The target is 3-carboxy-cis,cis-muconate cycloisomerase.

Target sequence: MSSTSTCRVTTKPCSSTSEHMTVSPFDHPLLSGLLGDEETARQFSADAELAAMLAFERALAEAEAGEGVIGREAADAIVAALASFEPDVAALRNAVARDGVVVPELVRQLRSAVGAPHGDKVHFGATSQDVVDTALVLRLKPVVERLDALLAEAAAKLAAVEKRFGARPLMGRTRMQAAIEITVADRVRAWREPVERNRARLAAIRHELLVVQFGGAAGTLEKLGDKALAVRKSQAEKLGLYDAPQWHSQRDRLADFAGLLSLITGSLGKFGQDVALMAQDGSEIALAGGGGSSAMPHKQNPVAAEVLVTLARFNATQLSGMHHALVHEQERSGSAWTLEWLLLPQMAVAAAAALRQAAALAGQIESIGARPGN

Starting minibinder sequence: GSLFTDEEGERYIDAFLRNADADYVVAMRNADANGEDPDDIRRRSRKRRASVLSNAQFFLAAMRRFRRKRQ

Backbone model:
């Protein structure tokens, strides 16, 4: 679900380019290289959201024709119109301000593009939340694939540090006090293993997370009669999603995913904090590629380590909001649902950014462990 | 710049195909236990995969078209 970067469609694209106004650091033109991840953020753009919504409507029409709910000629007309459809974004923006969701105006535009006699078959039996939630899940598929690749890379970089320096002695510290000598391998294992476990958690969550939403106006699919389950199953298969009963007010799958995003960033925050403390002391680690200082040209700041701590705290804070969104009244909440729009995209981008920074930080370790005669 | 790359397009296509590919692997593993003909499983998988690919290509084309309009 796009939360940023929506611009007017004009002959002057100024509000979409040169005058991009955002309070979000994740797509801020100066800050996003530090705190964001462009590839992940693109999945939450208006372009990606609208494209996923069209994919929902295309797959629905094909599934309904396959089950005899609408005519084949209607489905063919819809698919043809969708193939060249271009949204009136200004009208969509105005309609969101009025309706609280984009889908009513989008469906109006799609029906107009199809025209008589088949236009009224667009979106048959679906409701706005079906489109919005499925479009979110469709875009979470590539996000999950990217997070998996980034988790693998971070684990590999930490394993390389462990292989290179693991046998070196390191002072073990408990409750901020020197305790007993350990090895670099002992400490790096504490960084690497949570990353590996979080990767396993990500693989397991796909089955629960990547499910279609199709429930109709009140979750009963009443317009589809005895074809409802067959249409839902067929649509899910066409979209490359799992089939499940509608979950309009059951938001635990999204909250669980947000919890995993926070586990990812939290585990990396522990790594970042340990490195920052080691760099402050300076006797057991040497870092390359740190950030410069405008006041002290020779000073190298542990920027990647600091970012890891920041993003860990950001996601831990935002996770409480995703848990608040579980309190979803009756068949559909507007406020709990809208809260998800504010939170989940930023949490996903933060997790991807933290994983990139973790790989960079691990690569910046020139030496780790105690030196002889220290 | 900010344009969707060919590499990102390949990842989008792969993401759309994952469920169909995973279901195929499970169905083939369980074919004997379920009394299913492996050739029937292969035929269904090819049909589903073609449909998923078609929808994934549609998604990618639409996203690229919408991005061009905004530029």
């Amino acid at each position: 679900m796009s939360s940023t970067s929506t611009c007017r469609v004009t002959t002057k694209p100024c509000s979409s380019t040169s005058e991009h106004m955002t309070v979000s650091p994740f797509d801020h033109p100066l800050l996003s290289g530090l705190l964001g991840d462009e590839e992940t953020a693109r999945q939450f753009s208006a372009d990606a959201e609208l494209a996923a919504m069209l994919a929902f409507e295309r797959a629905l029409a094909e599934a309904e024709a396959g089950e005899g709910v609408i005519g084949r000629e209607a489905a063919d007309a819809i698919v043809a119109a969708l193939a060249s459809f271009e949204p009136d974004v200004a009208a969509l923006r105005n309609a969101v301000a009025r309706d609280g969701v984009v889908v009513p105006e989008l469906v109006r535009q799609l029906r107009s593009a199809v025209g008589a006699p088949h236009g009224d078959k667009v979106h048959f039996g679906a409701t706005s939340q079906d489109v919005v939630d499925t479009a979110l899940v469709l875009r979470l598929k590539p996000v999950v694939e990217r997070l998996d690749a980034l988790l693998a890379e971070a684990a590999a970089k930490l394993a390389a540090v462990e292989k290179r320096f693991g046998a070196r002695p390191l002072m073990g510290r408990t409750r901020m006090q020197a305790a007993i000598e350990i090895t670099v391998a002992d400490r790096v294992r504490a960084w690497r293993e949570p990353v590996e476990r979080n990767r396993a958690r990500l693989a397991a969550i796909r089955h629960e997370l990547l499910v279609v939403q199709f429930g109709g106006a009140a979750g009963t699919l009443e317009k589809l009669g005895d074809k409802a389950l067959a249409v839902r199953k067929s649509q899910a298969e066409k979209l490359g999603l799992y089939d499940a009963p509608q979950w309009h007010s059951q938001r635990d799958r999204l909250a669980d995913f947000a919890g995993l995003l926070s586990l990812i960033t939290g585990s990396l925050g522990k790594f970042g904090q340990d490195v920052a403390l080691m760099a402050q002391d300076g006797s057991e680690i040497a870092l390359a590629g740190g950030g410069g200082s405008s006041a002290m040209p020779h000073k190298q700041n542990p920027v990647a380590a600091e970012v890891l701590v920041t993003l860990a705290r950001f996601n831990a804070t935002q996770l409480s909001g995703m848990h608040h969104a579980l309190v979803h009244e009756q068949e559909r909440s507007g406020s709990a649902w809208t809260l998800e729009w504010l939170l989940l995209p930023q949490m996903a981008v933060a997790a991807a950014a933290a994983l990139r920074q973790a790989a960079a930080l691990a690569g910046q370790i020139e030496s780790i462990g105690a030196r002889p005669g220290n | 710049g900010s344009l969707f790359t060919d590499e990102e397009g390949e990842r989008y296509i792969d993401a759309f195909l994952r469920n169909a590919d995973a279901d195929y692997v499970v169905a083939m593993r369980n074919a004997d236990a379920n009394g299913e003909d492996p050739d029937d499983i292969r035929r269904r998988s090819r049909k589903r995969r073609a449909s998923v690919l078609s929808n994934a290509q549609f998604f990618l084309a639409a996203m690229r078209r919408f991005r061009r309009k905004r530029q």

All structures and effects on binding described here are computed predictions, not measurements.

Problem 1. The starting design is the first template, the design against which a mutant is judged. What happens to binding in the A62Y mutant?

Solution. It likely goes down. Ala62, on the binder's second helix, rests against target Ala51. Tyrosine keeps that contact and also reaches target Leu50, Leu54 and Pro87, but binder Phe66 already occupies this surface and now loses its contacts with Ala51 and Leu54. The new ring seems to compete with its neighbor for room. Ala62 stays in the template.

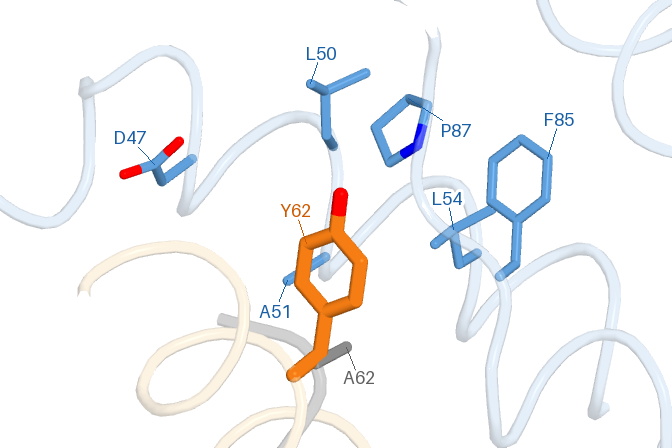
A62Y, with the old side chain in gray, the new one in orange, and target residues including Leu50, Ala51, Leu54 and Pro87 in blue. These views use one predicted model apiece and draw its polar contacts as dashes; only those that persist from model to model count as bonds in the text.

Problem 2. Is the V52W, S54Q, F58I mutant predicted to bind the target more strongly?

Solution. No, it is predicted to bind far more weakly. On the template's second helix, Val52 lies against target Gly240, Ser54 hydrogen-bonds to target Arg58, and Phe58 nestles among target Leu54, Ala55, Arg58 and Leu82. The mutant cannot be placed reliably on the target, so its contacts are unknown. A shorter, branched isoleucine may fail to fill the space of the Phe58 ring, but no single mutation can be blamed. None is kept.

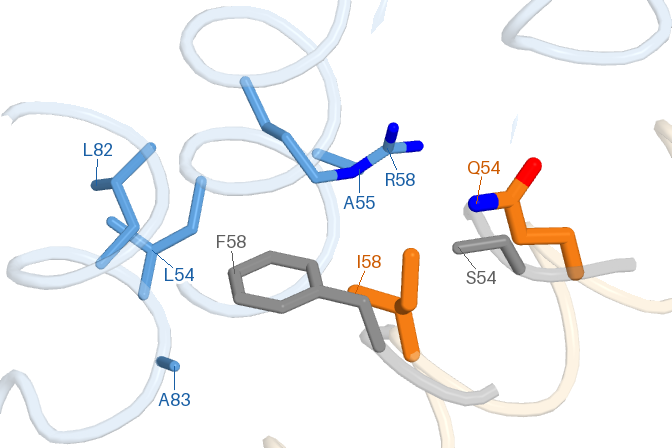
F58I and S54Q beside target Leu54, Ala55, Arg58 and Leu82.

Problem 3. Is the F4I mutant expected to be worse at binding than the template?

Solution. No, it is expected to be far better. Phe4, in the binder's opening loop, makes no lasting contact with the target, whereas Ile4 settles against target Arg42. Binder Phe59 also gains contact with target Arg139, and binder Met63 trades target Asp47 for Arg42. Isoleucine may fit the hydrocarbon stretch of the arginine side chain and so help anchor the loop. F4I enters the template.

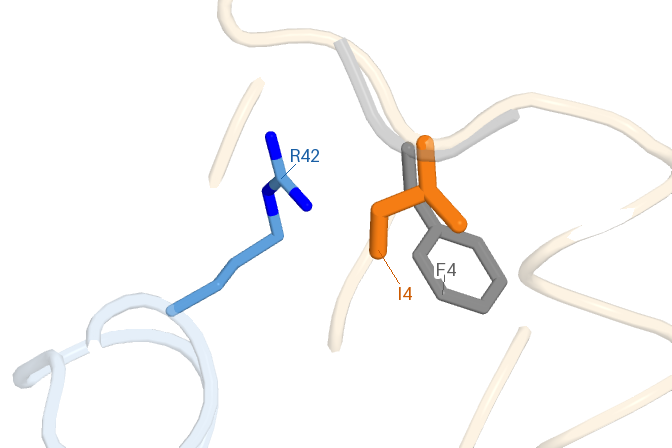
F4I beside target Arg42.

Problem 4. Should the S2T, R18K, M63K mutant be classed as affinity-enhancing, affinity-reducing or neutral?

Solution. It is predicted to be affinity-reducing. In the binder's loop, Ser2 grazes target Glu38 and Arg42, while Thr2 holds no stable contact. On the first helix, Lys18 preserves the salt bridge from Arg18 to target Glu145 but sits near the like charge of target Arg206. On the second, Met63 lies against target Arg42 and Ala48, whereas Lys63 contacts target Asp47 and Ala48 and hydrogen-bonds to Gln43.

Binder Arg67 meanwhile loses its salt bridge to Asp47. Lys63 may be displacing it, although the three mutations cannot be separated. The template is unchanged.

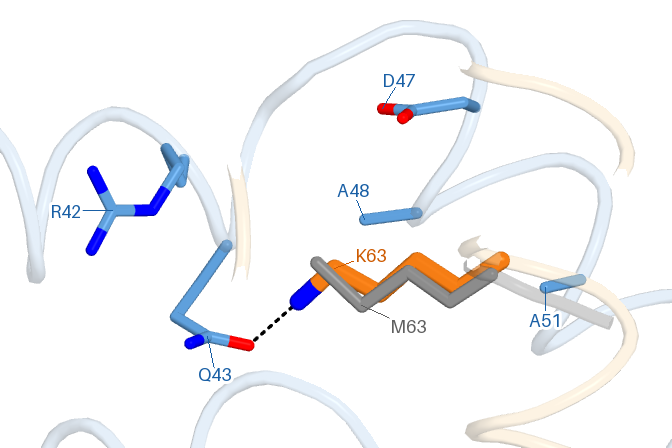
M63K among target Arg42, Gln43, Asp47 and Ala48.

Problem 5. Which better describes the N55D mutant: a stronger predicted binder than the template, or a weaker one?

Solution. A weaker one, as modelled. Asn55, on the binder's second helix, hydrogen-bonds to target Arg58 and the backbone of target Lys238. Asp55 only brushes these residues and Leu239. An acid might look attractive beside arginine and lysine, but aspartate lacks the amide NH2 that can donate a hydrogen bond to a backbone carbonyl, which probably matters more here. Asn55 is retained.

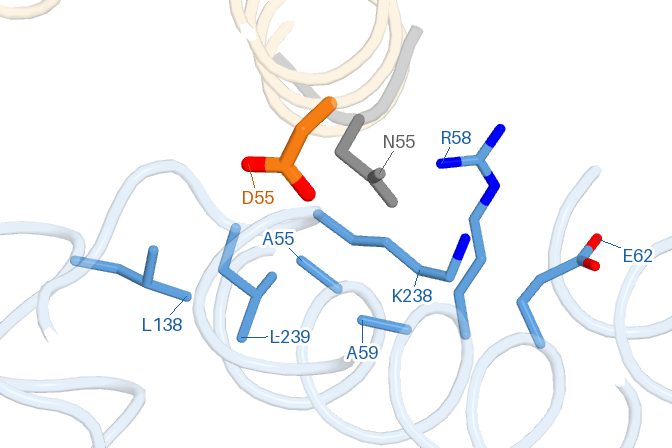
N55D near target Arg58, Lys238 and Leu239.

Problem 6. What happens to binding in the F16K mutant?

Solution. It is predicted to fall sharply. Phe16, on the binder's first helix, presses against target Leu138 and Lys141. Lys16 still contacts Lys141 and adds a hydrogen bond to the backbone of target Leu239, but leaves Leu138. Binder Tyr12 also loses its hydrogen bond to target Gln43. The likely cost is placing a positive charge in a partly nonpolar site, right beside another lysine. The mutation is dropped.

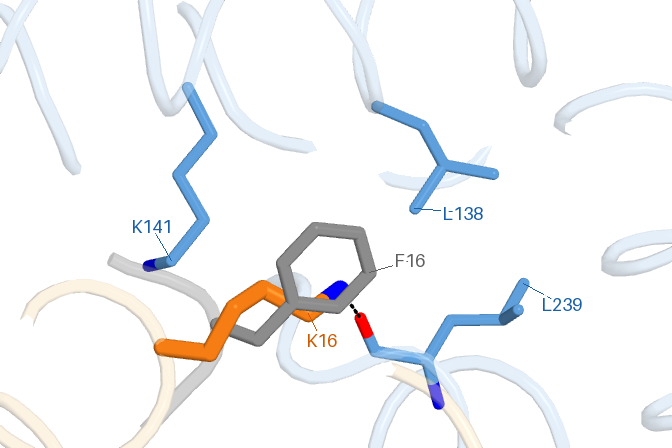
F16K beside target Leu138, Lys141 and Leu239.

Problem 7. Is the F16M mutant predicted to bind the target more strongly?

Solution. Yes, its predicted binding is stronger. Met16 keeps the packing of Phe16 against target Lys141. Nearby, binder Asn19 and Ala15 gain hydrogen bonds with Lys141, the latter a backbone one, and binder Arg18 gains contact with target Arg206.

Like lysine, methionine gives up target Leu138 and the bond from binder Tyr12 to target Gln43, so those losses alone cannot explain the F16K result. The comparison suggests that this site prefers an uncharged side chain, and that a flexible one lets its neighbors settle around Lys141. F16M joins F4I in the template.

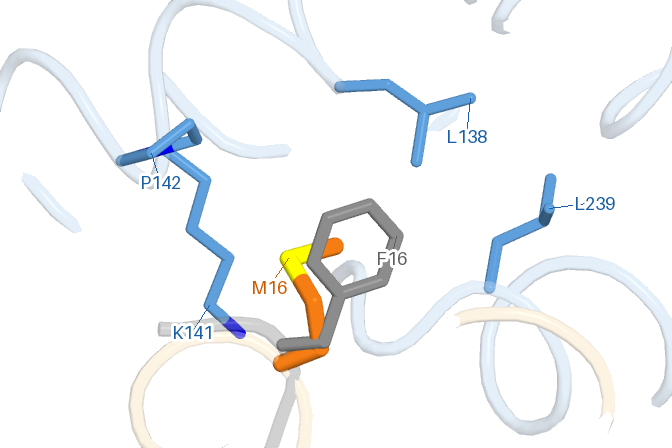
F16M beside target Leu138, Lys141 and Pro142.

Problem 8. Is the A15Q, F58Y, R67K mutant expected to be worse at binding than the template?

Solution. Yes, it is expected to be far worse. Gln15, on the binder's first helix, contacts target Lys141 and Glu145 as Ala15 does. Tyr58 preserves the packing of Phe58 and adds a hydrogen bond to the backbone of target Leu82. Further along the second helix, Lys67 only skims target Asp47, where Arg67 rests. Binder Arg18 loses its packing on target Arg206, and binder Asn19 its bond to Lys141.

These modest changes do not explain so large a drop or single out a mutation. All three are discarded.

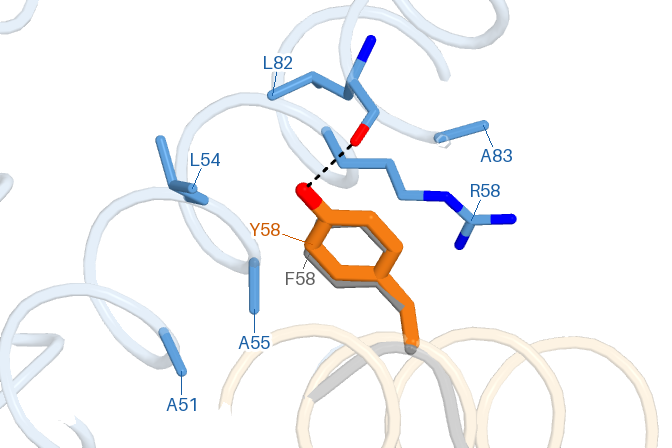
F58Y among target Leu54, Ala55, Arg58 and Leu82.

Problem 9. Is the Y12F mutant best classed as affinity-enhancing, affinity-reducing or neutral?

Solution. It is computed to be about neutral. Either ring at this first-helix position lies against target Pro142. Binder Ala15 and Met16 gain contact with that proline, while the hydrogen bonds around target Lys141 rearrange. Tyr12 no longer bonds to target Gln43 in this template, so its hydroxyl appears dispensable. With no clear gain, the template stays as it is.

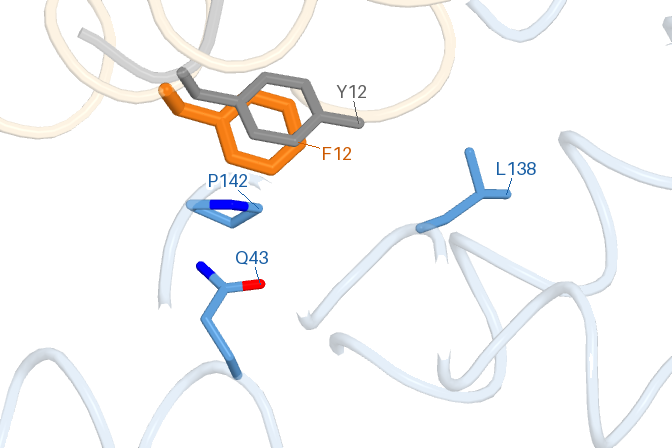
Y12F near target Gln43, Leu138 and Pro142.

Problem 10. Which better describes the E8S mutant: a stronger predicted binder than the template, or a weaker one?

Solution. The prediction is a weaker one. Glu8, on the binder's first helix, forms a salt bridge with target Arg42 while lying against the like-charged target Glu39. Serine removes that repulsion but makes no lasting contact of its own, and binder Ser2 loses its hydrogen bonds to target Glu38 and Arg42. Despite some new contacts elsewhere, the salt bridge and the loop arrangement it may support seem worth more than relief from Glu39. Glu8 remains.

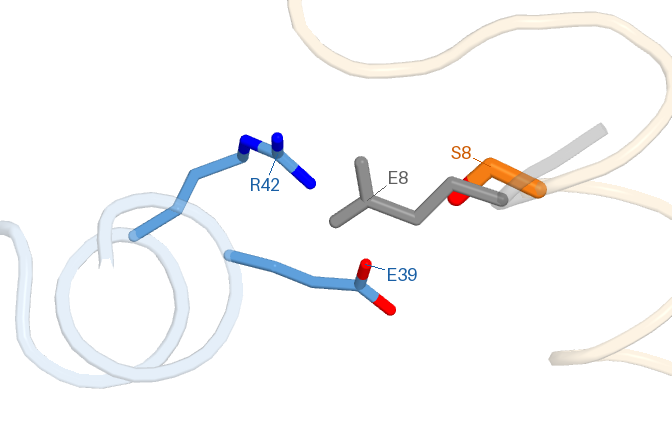
E8S beside target Glu39 and Arg42.

Problem 11. What happens to binding in the Y12F, N19D, R67Q mutant?

Solution. It likely goes up. Asn19, on the binder's first helix, hydrogen-bonds to target Lys141, Tyr242 and the backbone of Gly240. Asp19 gives up Gly240, keeps Tyr242, and forms salt bridges with target Lys141 and Arg206. Binder Asp23 also gains a hydrogen bond to Tyr242. Phe12 sits on target Pro142 as Tyr12 does, and Gln67 has only glancing contact with target Arg42 and Asp47, in place of the packing of Arg67 on Asp47.

Since Y12F alone is about neutral, the new salt bridges are a plausible cause, though N19D is not tested apart from the others. All three mutations enter the template.

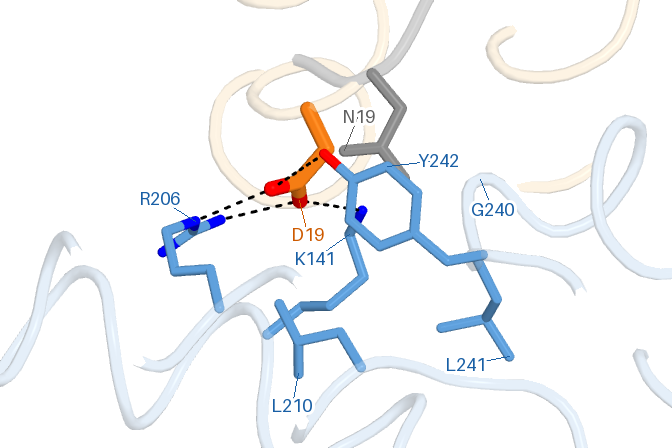
N19D among target Lys141, Arg206, Gly240 and Tyr242.

Problem 12. Is the F66Y mutant predicted to bind the target more strongly?

Solution. No, its predicted binding is comparable. Phe66, on the binder's second helix, covers target Asp47, Leu50, Ala51, Leu54, Phe85 and Pro87. Tyr66 keeps most of this packing and hydrogen-bonds to the backbone of Phe85. A few contacts fade elsewhere, including the bond from binder Arg65 to the backbone of target Leu82, so gains and losses may cancel. The template keeps Phe66.

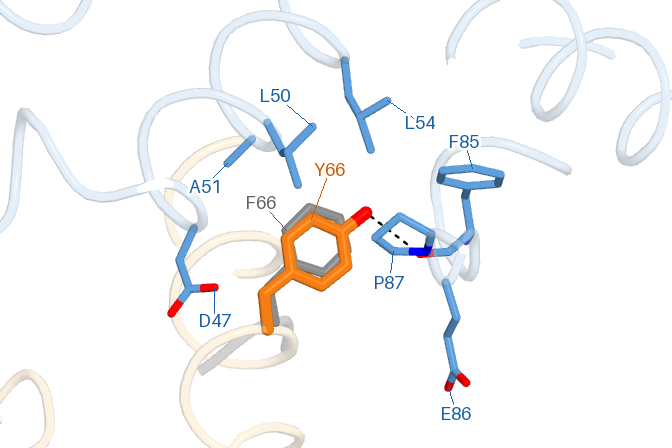
F66Y among target Asp47, Leu50, Leu54, Phe85 and Pro87.

Problem 13. Is the F12S, S54Q, M63T mutant expected to be worse at binding than the template?

Solution. Yes, it is expected to be worse. Ser12 scarcely reaches target Pro142, on which Phe12 rests. Gln54 loses the hydrogen bond that Ser54 makes to target Arg58. Met63 spans target Ala48 and Ala51, but the shorter Thr63 reaches only Ala48. Each mutation thins a contact, so any of them could contribute, and none is carried forward.

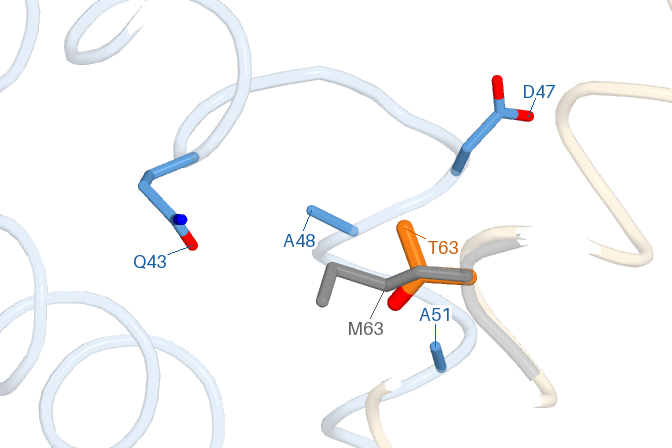
M63T near target Asp47, Ala48 and Ala51.

The best design overall is the mutant from Problem 11, carrying F4I, Y12F, F16M, N19D and R67Q. It is predicted to bind far better than the starting design, and its interface is modelled with confidence.

Final sequence: GSLITDEEGERFIDAMLRDADADYVVAMRNADANGEDPDDIRRRSRKRRASVLSNAQFFLAAMRRFQRKRQ

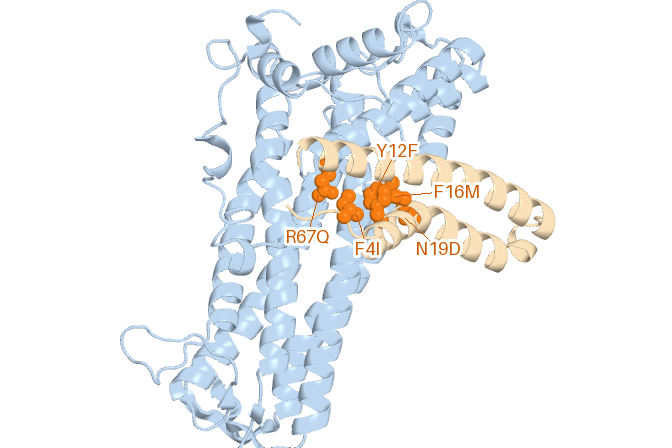
The whole final complex, with the target in pale blue, the binder in pale orange, and side chains that differ from the start as orange spheres.

Along the binder's loop and first helix, the predictions favor isoleucine at position 4 and an acid at 8 around target Arg42, an aromatic ring at 12 on target Pro142, and a flexible, uncharged side chain at 16 against target Lys141. An acid at 19 between target Lys141 and Arg206 also looks favorable, though the evidence comes from a combined mutant.

On the second helix, they favor an amide at 55 that bonds to both target Arg58 and the Lys238 backbone, a small residue at 62, and phenylalanine or tyrosine at 66 over target Leu50, Leu54 and Pro87. Combined mutants suggest, less firmly, keeping binder Ser54, Phe58 and Met63. The changes to avoid are a positive charge at 16, an acid at 55, a side chain at 8 too short to reach target Arg42, and bulk at 62 that crowds the binder's own ring at 66.